# A nanobody against a Thermus beta-galactosidase C-terminal domain-containing protein

Target sequence: MRLLALALALLSSALAQGIPQVRELSERELYWFLVNRTQEVRVVGLPPASLGEALKGKRLTLVLGREAPPRWAQGARVHRLGGTPLSGWFLLADGRFFVGPKGGGYVVVESPEVVAVVWGHLAAALGAVR

Starting nanobody, numbered sequentially like the target: QVQLVESGGGLVQAGGSLRLSCAASGSTSSFPGMGWYRQAPGKQREVVATSYTTGTITYADSVKGRFTISRDNDKNTVDLQMNNLKPEDTADYYCRALELLPGIRLQYYWGQGTQVTVSS

Co-folded model of the target and the binder:
């Protein structure tokens, strides 16, 4: 779960500097956001299957531990981050949105800054595992 | 210490063009984002254009189609090509760079600014 902890630390740093636009969404609102407002999505871990269905047909990259890729991710580029199964999830969309669970709902953060940093750390972690 | 050095400002007639350049020095760290902001007298500083290592580029609505941001990651430079300039583009233009520091810390740096004046 190091990547989720990384993303949260980066969000905290960015929020202290007044950078991101933050929205809290219900599952239904997030489903519509994913269907209508995203084209390229990079998913770390496995979201609930209902939200995974919103990602069908997208340009997908999926980053997993030892989990099998789900059926909704057919055709996705899959990377393995070794070790144990990932116990959480988040996604990055279109180089500008970070999405993850929060309490009983979900958060969408529009911050190209956070996404650039999180994806860079993810790429480095994937390089180290290989 | 990171230092941002801007250049390319000046006086230009409406309809003219300028190219601003900004170079970041003094750091071995990466810069996930670089961009340009501006501030006219009596107004708040506003974003003009940003460029991120993900390939994401943003523009303020008022400059879309007229301004082009470009970036050279090897040189840590960011340029702003400003075409079809209007008097309302008159402002101090500031380079801003986002640095990723050890310990998972984000730090922004600002340049000293370069003045752009667009006359009628």
């Amino acid at each position: 779960m190091r990547l989720l902890a990384l993303a949260l630390a980066l969000l905290s740093s960015a929020l202290a500097q007044g950078i991101p636009q933050v929205r809290e969404l219900s599952e239904r609102e997030l489903y519509w956001f994913l269907v209508n407002r995203t084209q390229e999505v990079r998913v770390v871990g496995l979201p609930p299957a209902s939200l995974g269905e919103a990602l069908k047909g997208k340009r997908l990259t999926l980053v997993l531990g030892r989990e099998a890729p789900p059926r909704w991710a057919q055709g996705a580029r899959v990377h393995r981050l070794g070790g144990t199964p990932l116990s959480g999830w988040f996604l990055l969309a279109d180089g500008r949105f970070f999405v993850g669970p929060k309490g009983g709902g979900y958060v969408v953060v529009e911050s190209p800054e956070v996404v650039a940093v999180v994806w860079g750390h993810l790429a480095a972690a994937l390089g180290a595992v290989r | 210490q990171v230092q941002l050095v801007e250049s390319g400002g000046g006086l230009v007639q409406a309809g003219g063009s300028l190219r601003l350049s900004c170079a970041a020095s003094g750091s071995t760290s990466s810069f996930p984002g670089m961009g340009w902001y501006r501030q006219a007298p009596g107004k708040q500083r506003e974003v003009v254009a940003t460029s991120y290592t993900t390939g994401t580029i943003t523009y303020a609505d008022s400059v879309k189609g007229r301004f082009t941001i470009s970036r050279d990651n090897d040189k840590n430079t960011v340029d702003l090509q400003m075409n079809n300039l209007k008097p309302e583009d008159t402002a101090d233009y500031y380079c801003r760079a986002l640095e990723l520091l050890p310990g998972i810390r984000l730090q922004y740096y600002w340049g000293q600014g370069t003045q752009v004046t667009v006359s009628s």

All structures and outcomes here are computed predictions, and none has been checked by experiment.

## CDR2 and CDR3 along the target's helices

The first trial made three swaps in the nanobody, Y52S/T54R/L100Y, and ranked about level with the starting design. In CDR2, Y52 had lain against the target's P112, E113 and A116 and hydrogen-bonded to E113, whereas serine only grazed A116. Residue 54 traded the target's V115 and A116 for G120. In CDR3, Y100 kept leucine's contacts with the target's V117 and H121, reached L10 and added a hydrogen bond to H121. The pose shifted, and gains and losses may have cancelled. The starting design remained the parent, the design on which the next swaps were made.

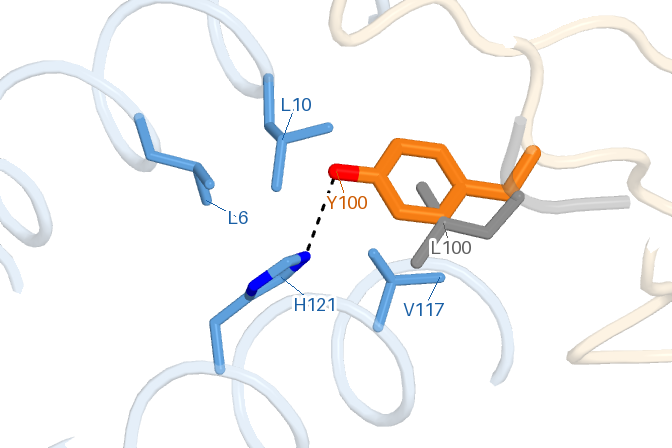
L100Y beside the target's L6, L10, V117 and H121, with the old side chain gray, the new one orange and target residues blue. The close-ups each come from a single predicted structure, whose polar contacts are dashed; the text follows the consensus of the predictions, so the two can differ.

Next came E99L/L106V, both in CDR3, which ranked far higher. Binder residue 99 had no stable contact as either glutamate or leucine. V106 stayed against the target's V117 but gave up leucine's contact with A14 and its backbone hydrogen bonds to S13 and Q17. Elsewhere, the binder's L100 reached the target's G120, and R105 formed a backbone hydrogen bond to H121. Removing a charge or shortening a side chain may have helped the loop settle, though the contacts alone hardly explain so large a gain. This became the parent.

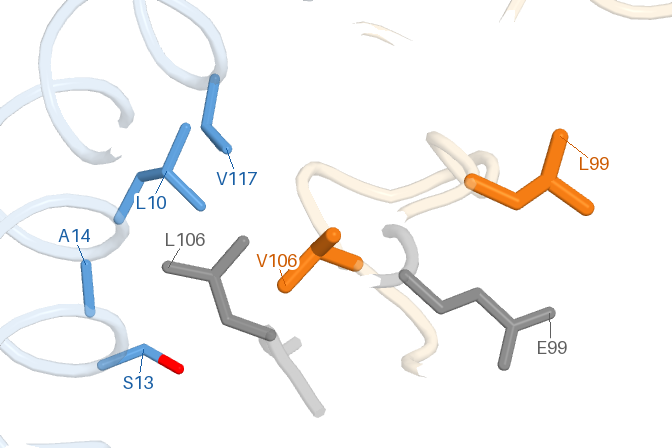
L106V and E99L, with the target's L10, S13, A14 and V117.

With L100E/R105H/V106I, the design came out behind in the prediction. E100 hydrogen-bonded to the target's H121 but lost G120, and it put a charge beside the nonpolar V117. H105 lacked arginine's backbone bond to H121 and only brushed the target's S13, while I106 gained a backbone bond to S13 in a shifted pose. The cost of shielding a carboxylate from water may have outweighed the new bonds. The parent was kept.

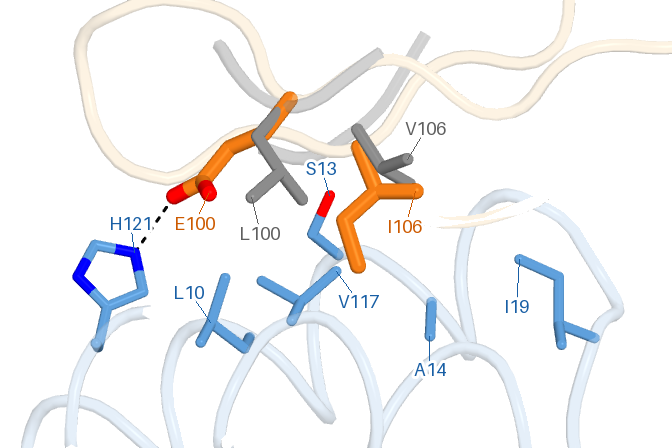
L100E and V106I near the target's L10, S13, V117 and H121, with the old binder laid onto the new pose.

P32M/I104H also ranked lower than the parent. In CDR1, P32 had rested on the target's A116, which methionine scarcely reached. In CDR3, I104 had touched the target's L6, L10 and H121, and histidine let go of L10. The binder's L100 also lost the target's V117. A polar ring probably suited the two leucines less well than an aliphatic side chain, although losing the rigid proline could have mattered too.

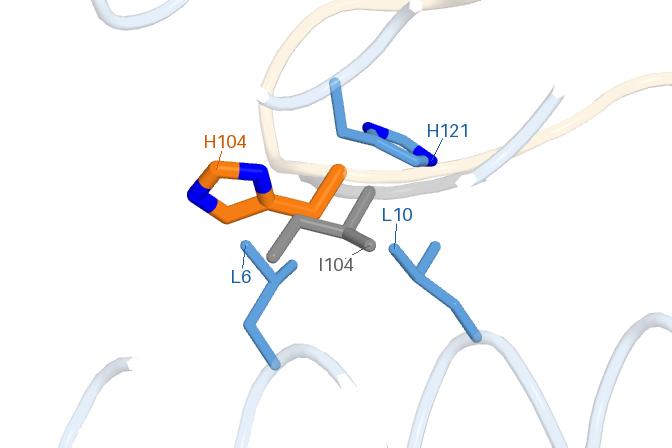
I104H with the target's L6, L10 and H121.

## CDR3 near the target's Q17 and E113

The pair L101K/Y108L came out far behind, and the prediction could no longer place the nanobody reliably. In the parent, L101 only skimmed the target's H121, while Y108 lay against Q17 and hydrogen-bonded to E113. Leucine offers neither tyrosine's ring nor its hydroxyl, which made position 108 the likelier cause, though the new lysine could not be ruled out.

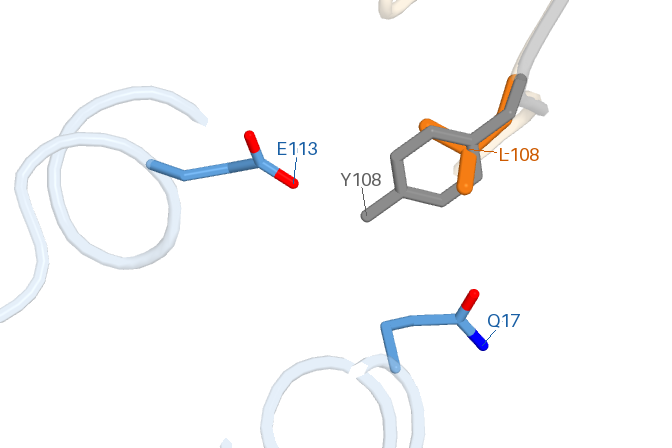
Y108L near the target's Q17 and E113, with the variant laid onto the earlier design's pose.

T56R/L101F/Y108W ranked far lower, again without a dependable pose. The parent's T56, in CDR2, had hydrogen-bonded to the backbone of the target's G95 and touched P112. Arginine would bring a long, positive side chain near the target's own R96. Tryptophan kept position 108 aromatic, but with a larger ring and a differently placed hydrogen-bond donor. Either swap, or the ring added at 101, might have been responsible.

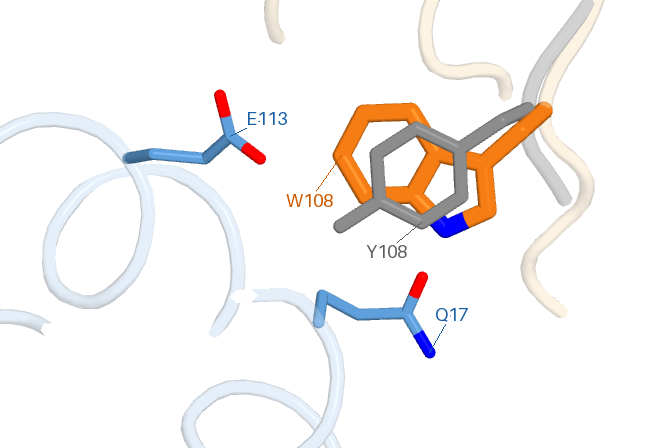
Y108W near the target's Q17 and E113, with the variant laid onto the earlier design's pose.

The conservative swaps T53S/V106L put the design far behind, with its placement uncertain. The binder's T53 had no lasting contact, and V106 sat on the target's V117. Leucine at 106 had been compatible with a pose in the starting design, so simple crowding was not a sufficient explanation. Both swaps removed a beta-branched side chain, a kind that restricts the backbone, so a change in loop shape was one possibility.

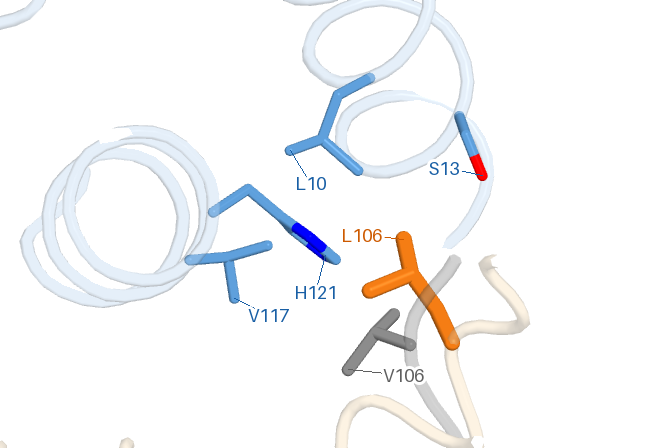
V106L among the target's L10, S13, V117 and H121, with the variant laid onto the earlier design's pose.

For L101W/Y108F, the ranking was far lower and no trustworthy pose emerged. Phenylalanine kept the ring that had met the target's Q17 but lacked the hydroxyl for bonding to E113. That suggested a role for the hydroxyl, yet tryptophan also added considerable bulk at binder position 101, near the target's H121. The parent still carried only E99L/L106V.

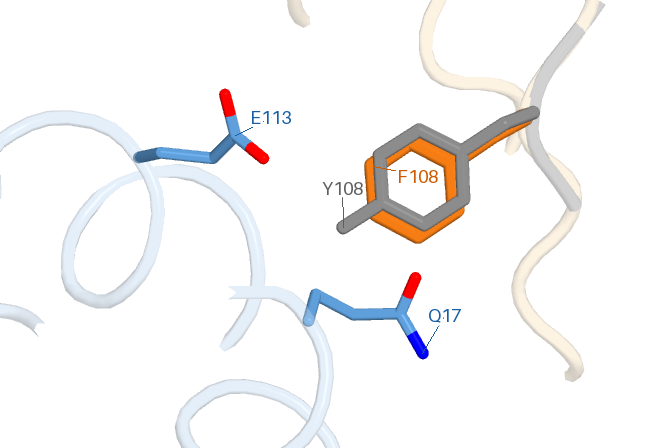
Y108F near the target's Q17 and E113, with the variant laid onto the earlier design's pose.

## The G95 loop and the neighbouring helices

T56Y/I104L came out ahead in the prediction. Y56 gave up threonine's hydrogen bond to the backbone of the target's G95 and instead lay against G95, R96 and P112. An aromatic ring can cover glycine, proline and the long arm of an arginine, which plausibly repaid the lost bond. L104 remained nonpolar and kept the target's L6 and H121, though not L10. Neither swap was tested alone, and both passed into the new parent.

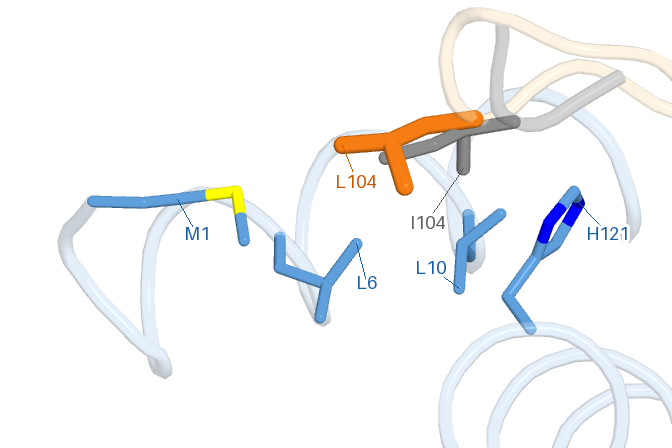
I104L with the target's M1, L6, L10 and H121.

Against this parent, T54V/L100S/Y108F ranked far lower and yielded no credible pose. T54 had touched the target's A116, and valine replaced its hydroxyl with a methyl group. Serine was probably too short to span the target's V117, G120 and H121 as L100 had. Y108 lost its hydroxyl again, this time with L101 intact, which strengthened the suspicion about 108 without isolating it.

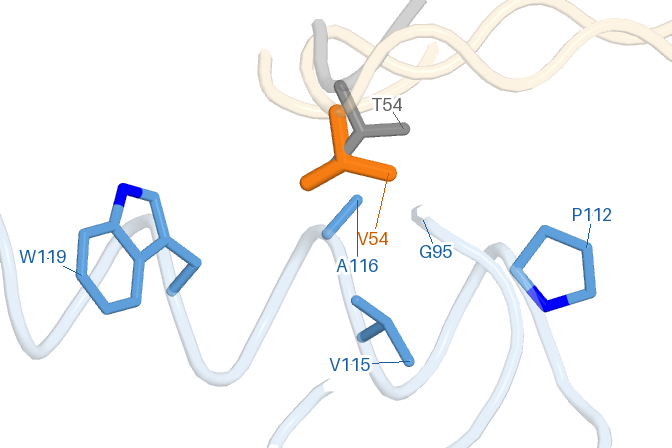
T54V near the target's G95, V115, A116 and W119, with the variant laid onto the earlier design's pose.

R96Y/L101N, both in CDR3, fell far behind in the prediction. The binder's R96 had formed a salt bridge with the target's E113 and a hydrogen bond to Q17, whereas neither Y96 nor N101 held any stable contact. The pose moved, taking L100 off the target's G120 and H121, and L104 off L6. T54 gained the target's V115 and W119, evidently too little to compensate. The arginine may have helped position CDR3 in this parent.

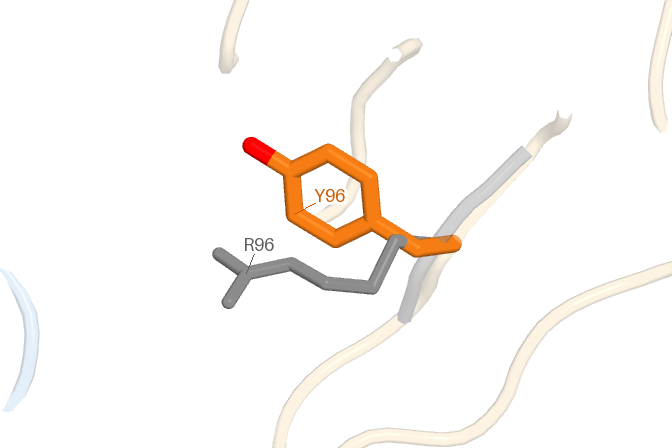
R96Y, with the old binder laid onto the new pose and no target residue close enough to be drawn.

The trial of T54Y/L100T also ranked far lower. T100 reached the same target residues as leucine, V117, G120 and H121, but would cover them with less nonpolar surface. Y54 left the target's A116 for G95 and V115, while the binder's Y56 lost G95 and L98 lost E113. The new ring may have competed with Y56 for space. The parent stayed as it was.

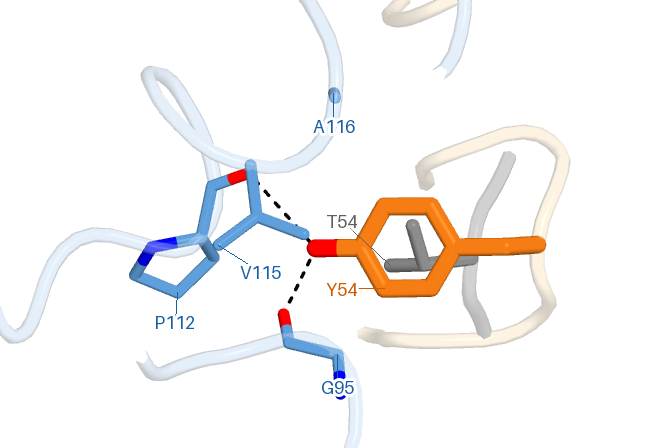
T54Y with the target's G95, P112, V115 and A116.

## CDR1 and CDR2 around the target's A116

P32Y/Y52H left the design far behind and without a reliable pose. Both original binder residues had touched the target's A116, and Y52 also covered P112 and hydrogen-bonded to E113. Tyrosine at 32 may have been too large for that spot, and histidine at 52 might not have reached E113. Since serine at 52 had been tolerated alongside other swaps, losing that tyrosine could not be assumed to explain everything.

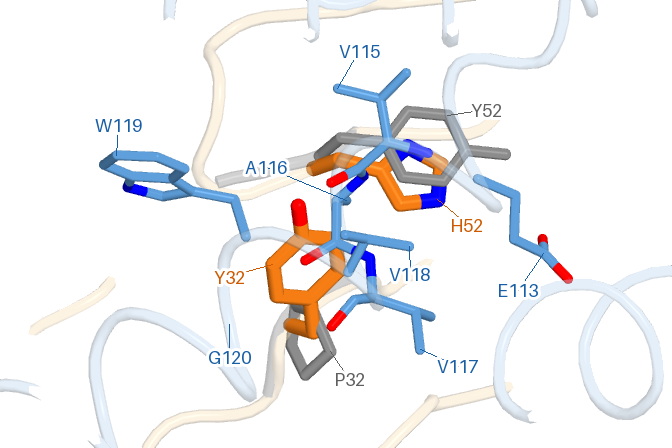
Y52H and P32Y near the target's E113, A116, V117 and G120, with the variant laid onto the earlier design's pose.

With Y52P/Y56K, the nanobody ranked far lower and again could not be placed with confidence. These swaps removed both CDR2 rings, which together had covered the target's G95, R96, P112, E113 and A116. Proline could have distorted the loop, and lysine, like the earlier arginine at 56, would put positive charge near the target's R96.

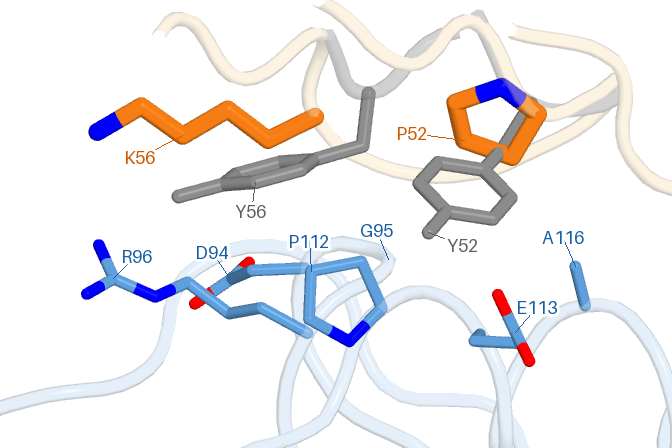
Y52P and Y56K near the target's G95, R96, P112, E113 and A116, with the variant laid onto the earlier design's pose.

Y56G/T58L came out roughly even with the parent. G56 made only glancing contact with the target's G95 and P112, and L58 lost threonine's faint touch on P112. The binder's P32 left the target's A116, but T54 gained W119 and L104 gained R2. Those additions may have offset the missing ring, and Y56 appeared to be dispensable in this combination. The swaps were not carried forward.

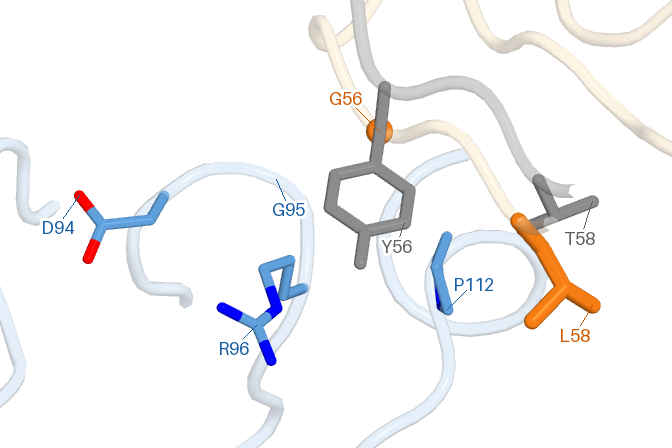
Y56G and T58L with the target's D94, G95, R96 and P112.

S30N/F31I/T53V, spanning CDR1 and CDR2, ranked higher. None of the three original residues had a stable contact. Now V53 sat against the target's A116, N30 grazed G120, H121 and A124, and I31 still made no lasting contact. The pose shifted so that the binder's T54 gained the target's V115 and W119, and L98 gained V117. Meanwhile L100 lost the target's G120, L104 lost H121, and the binder's R96 lost its salt bridge to E113. Broader nonpolar packing along the helix may have outweighed these losses, though no single swap could be credited. All three entered the parent.

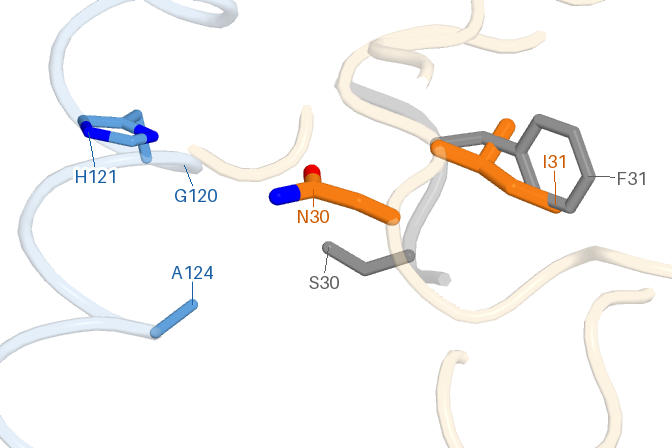
S30N and F31I near the target's G120, H121 and A124, with the old binder laid onto the new pose.

T54D/L104K/Y108K came out far behind in the prediction, with no convincing pose. In the parent, T54 lay against the target's V115, A116 and W119, L104 against L6 and L10, and Y108 against Q17. Each swap introduced a charge, two of them on largely nonpolar patches where shedding water would probably be costly. The parent was retained.

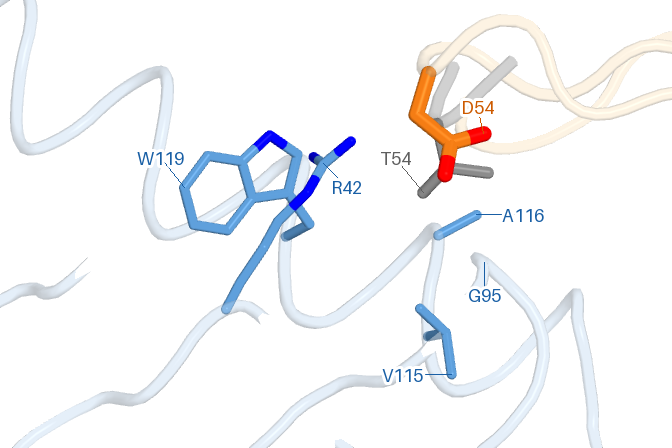
T54D near the target's R42, V115, A116 and W119, with the variant laid onto the earlier design's pose.

## What the target asks of a binder

The best design carried S30N/F31I/T53V/T56Y/E99L/I104L/L106V. It ranked far higher than the start, and its interface was predicted with confidence.

Its sequence: QVQLVESGGGLVQAGGSLRLSCAASGSTSNIPGMGWYRQAPGKQREVVATSYVTGYITYADSVKGRFTISRDNDKNTVDLQMNNLKPEDTADYYCRALLLLPGLRVQYYWGQGTQVTVSS

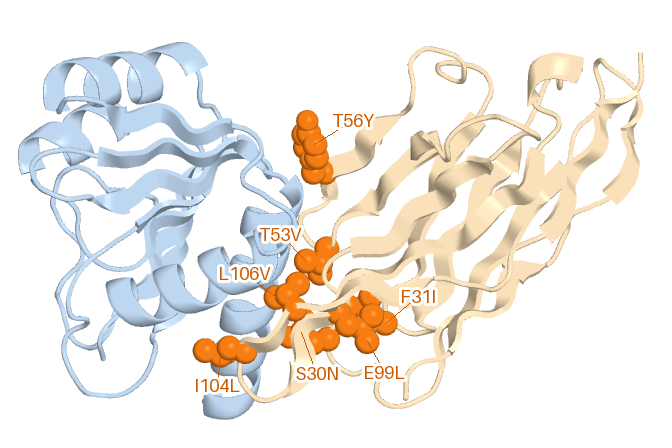
The whole final complex, with the target pale blue, the binder pale orange and side chains that differ from the start as orange spheres.

The predictions favored mostly nonpolar coverage of two target helices. On the one running from P112 to A124, compact binder residues P32, V53 and T54 gathered around A116, while L98 and L100 reached V117 and H121, respectively. Toward the N-terminal helix, aliphatic side chains were favored: L104 met the target's L6 and L10, and V106 met S13 and A14, with both backbones hydrogen-bonding to S13. Leucine at 99 accompanied the large early gain without a stable contact of its own.

Tyrosines suited the more polar parts of the site. The binder's Y52 covered the target's P112 and bonded to E113, Y56 lay on G95 and R96, and Y108 rested on Q17. The first two could each be replaced in one combination at no evident cost, but every variant lacking Y108 lost its reliable pose. The binder's R96 also seemed worth keeping, although its salt bridge proved dispensable.

The predictions argued against charged or small polar residues at binder position 100, histidine or lysine at 104, positive charge at 56, and larger side chains at 32. Valine, tyrosine and aspartate at 54 all appeared in designs that ranked far lower, while arginine there was tolerated. Because every trial combined swaps, these preferences remain inferences about individual positions.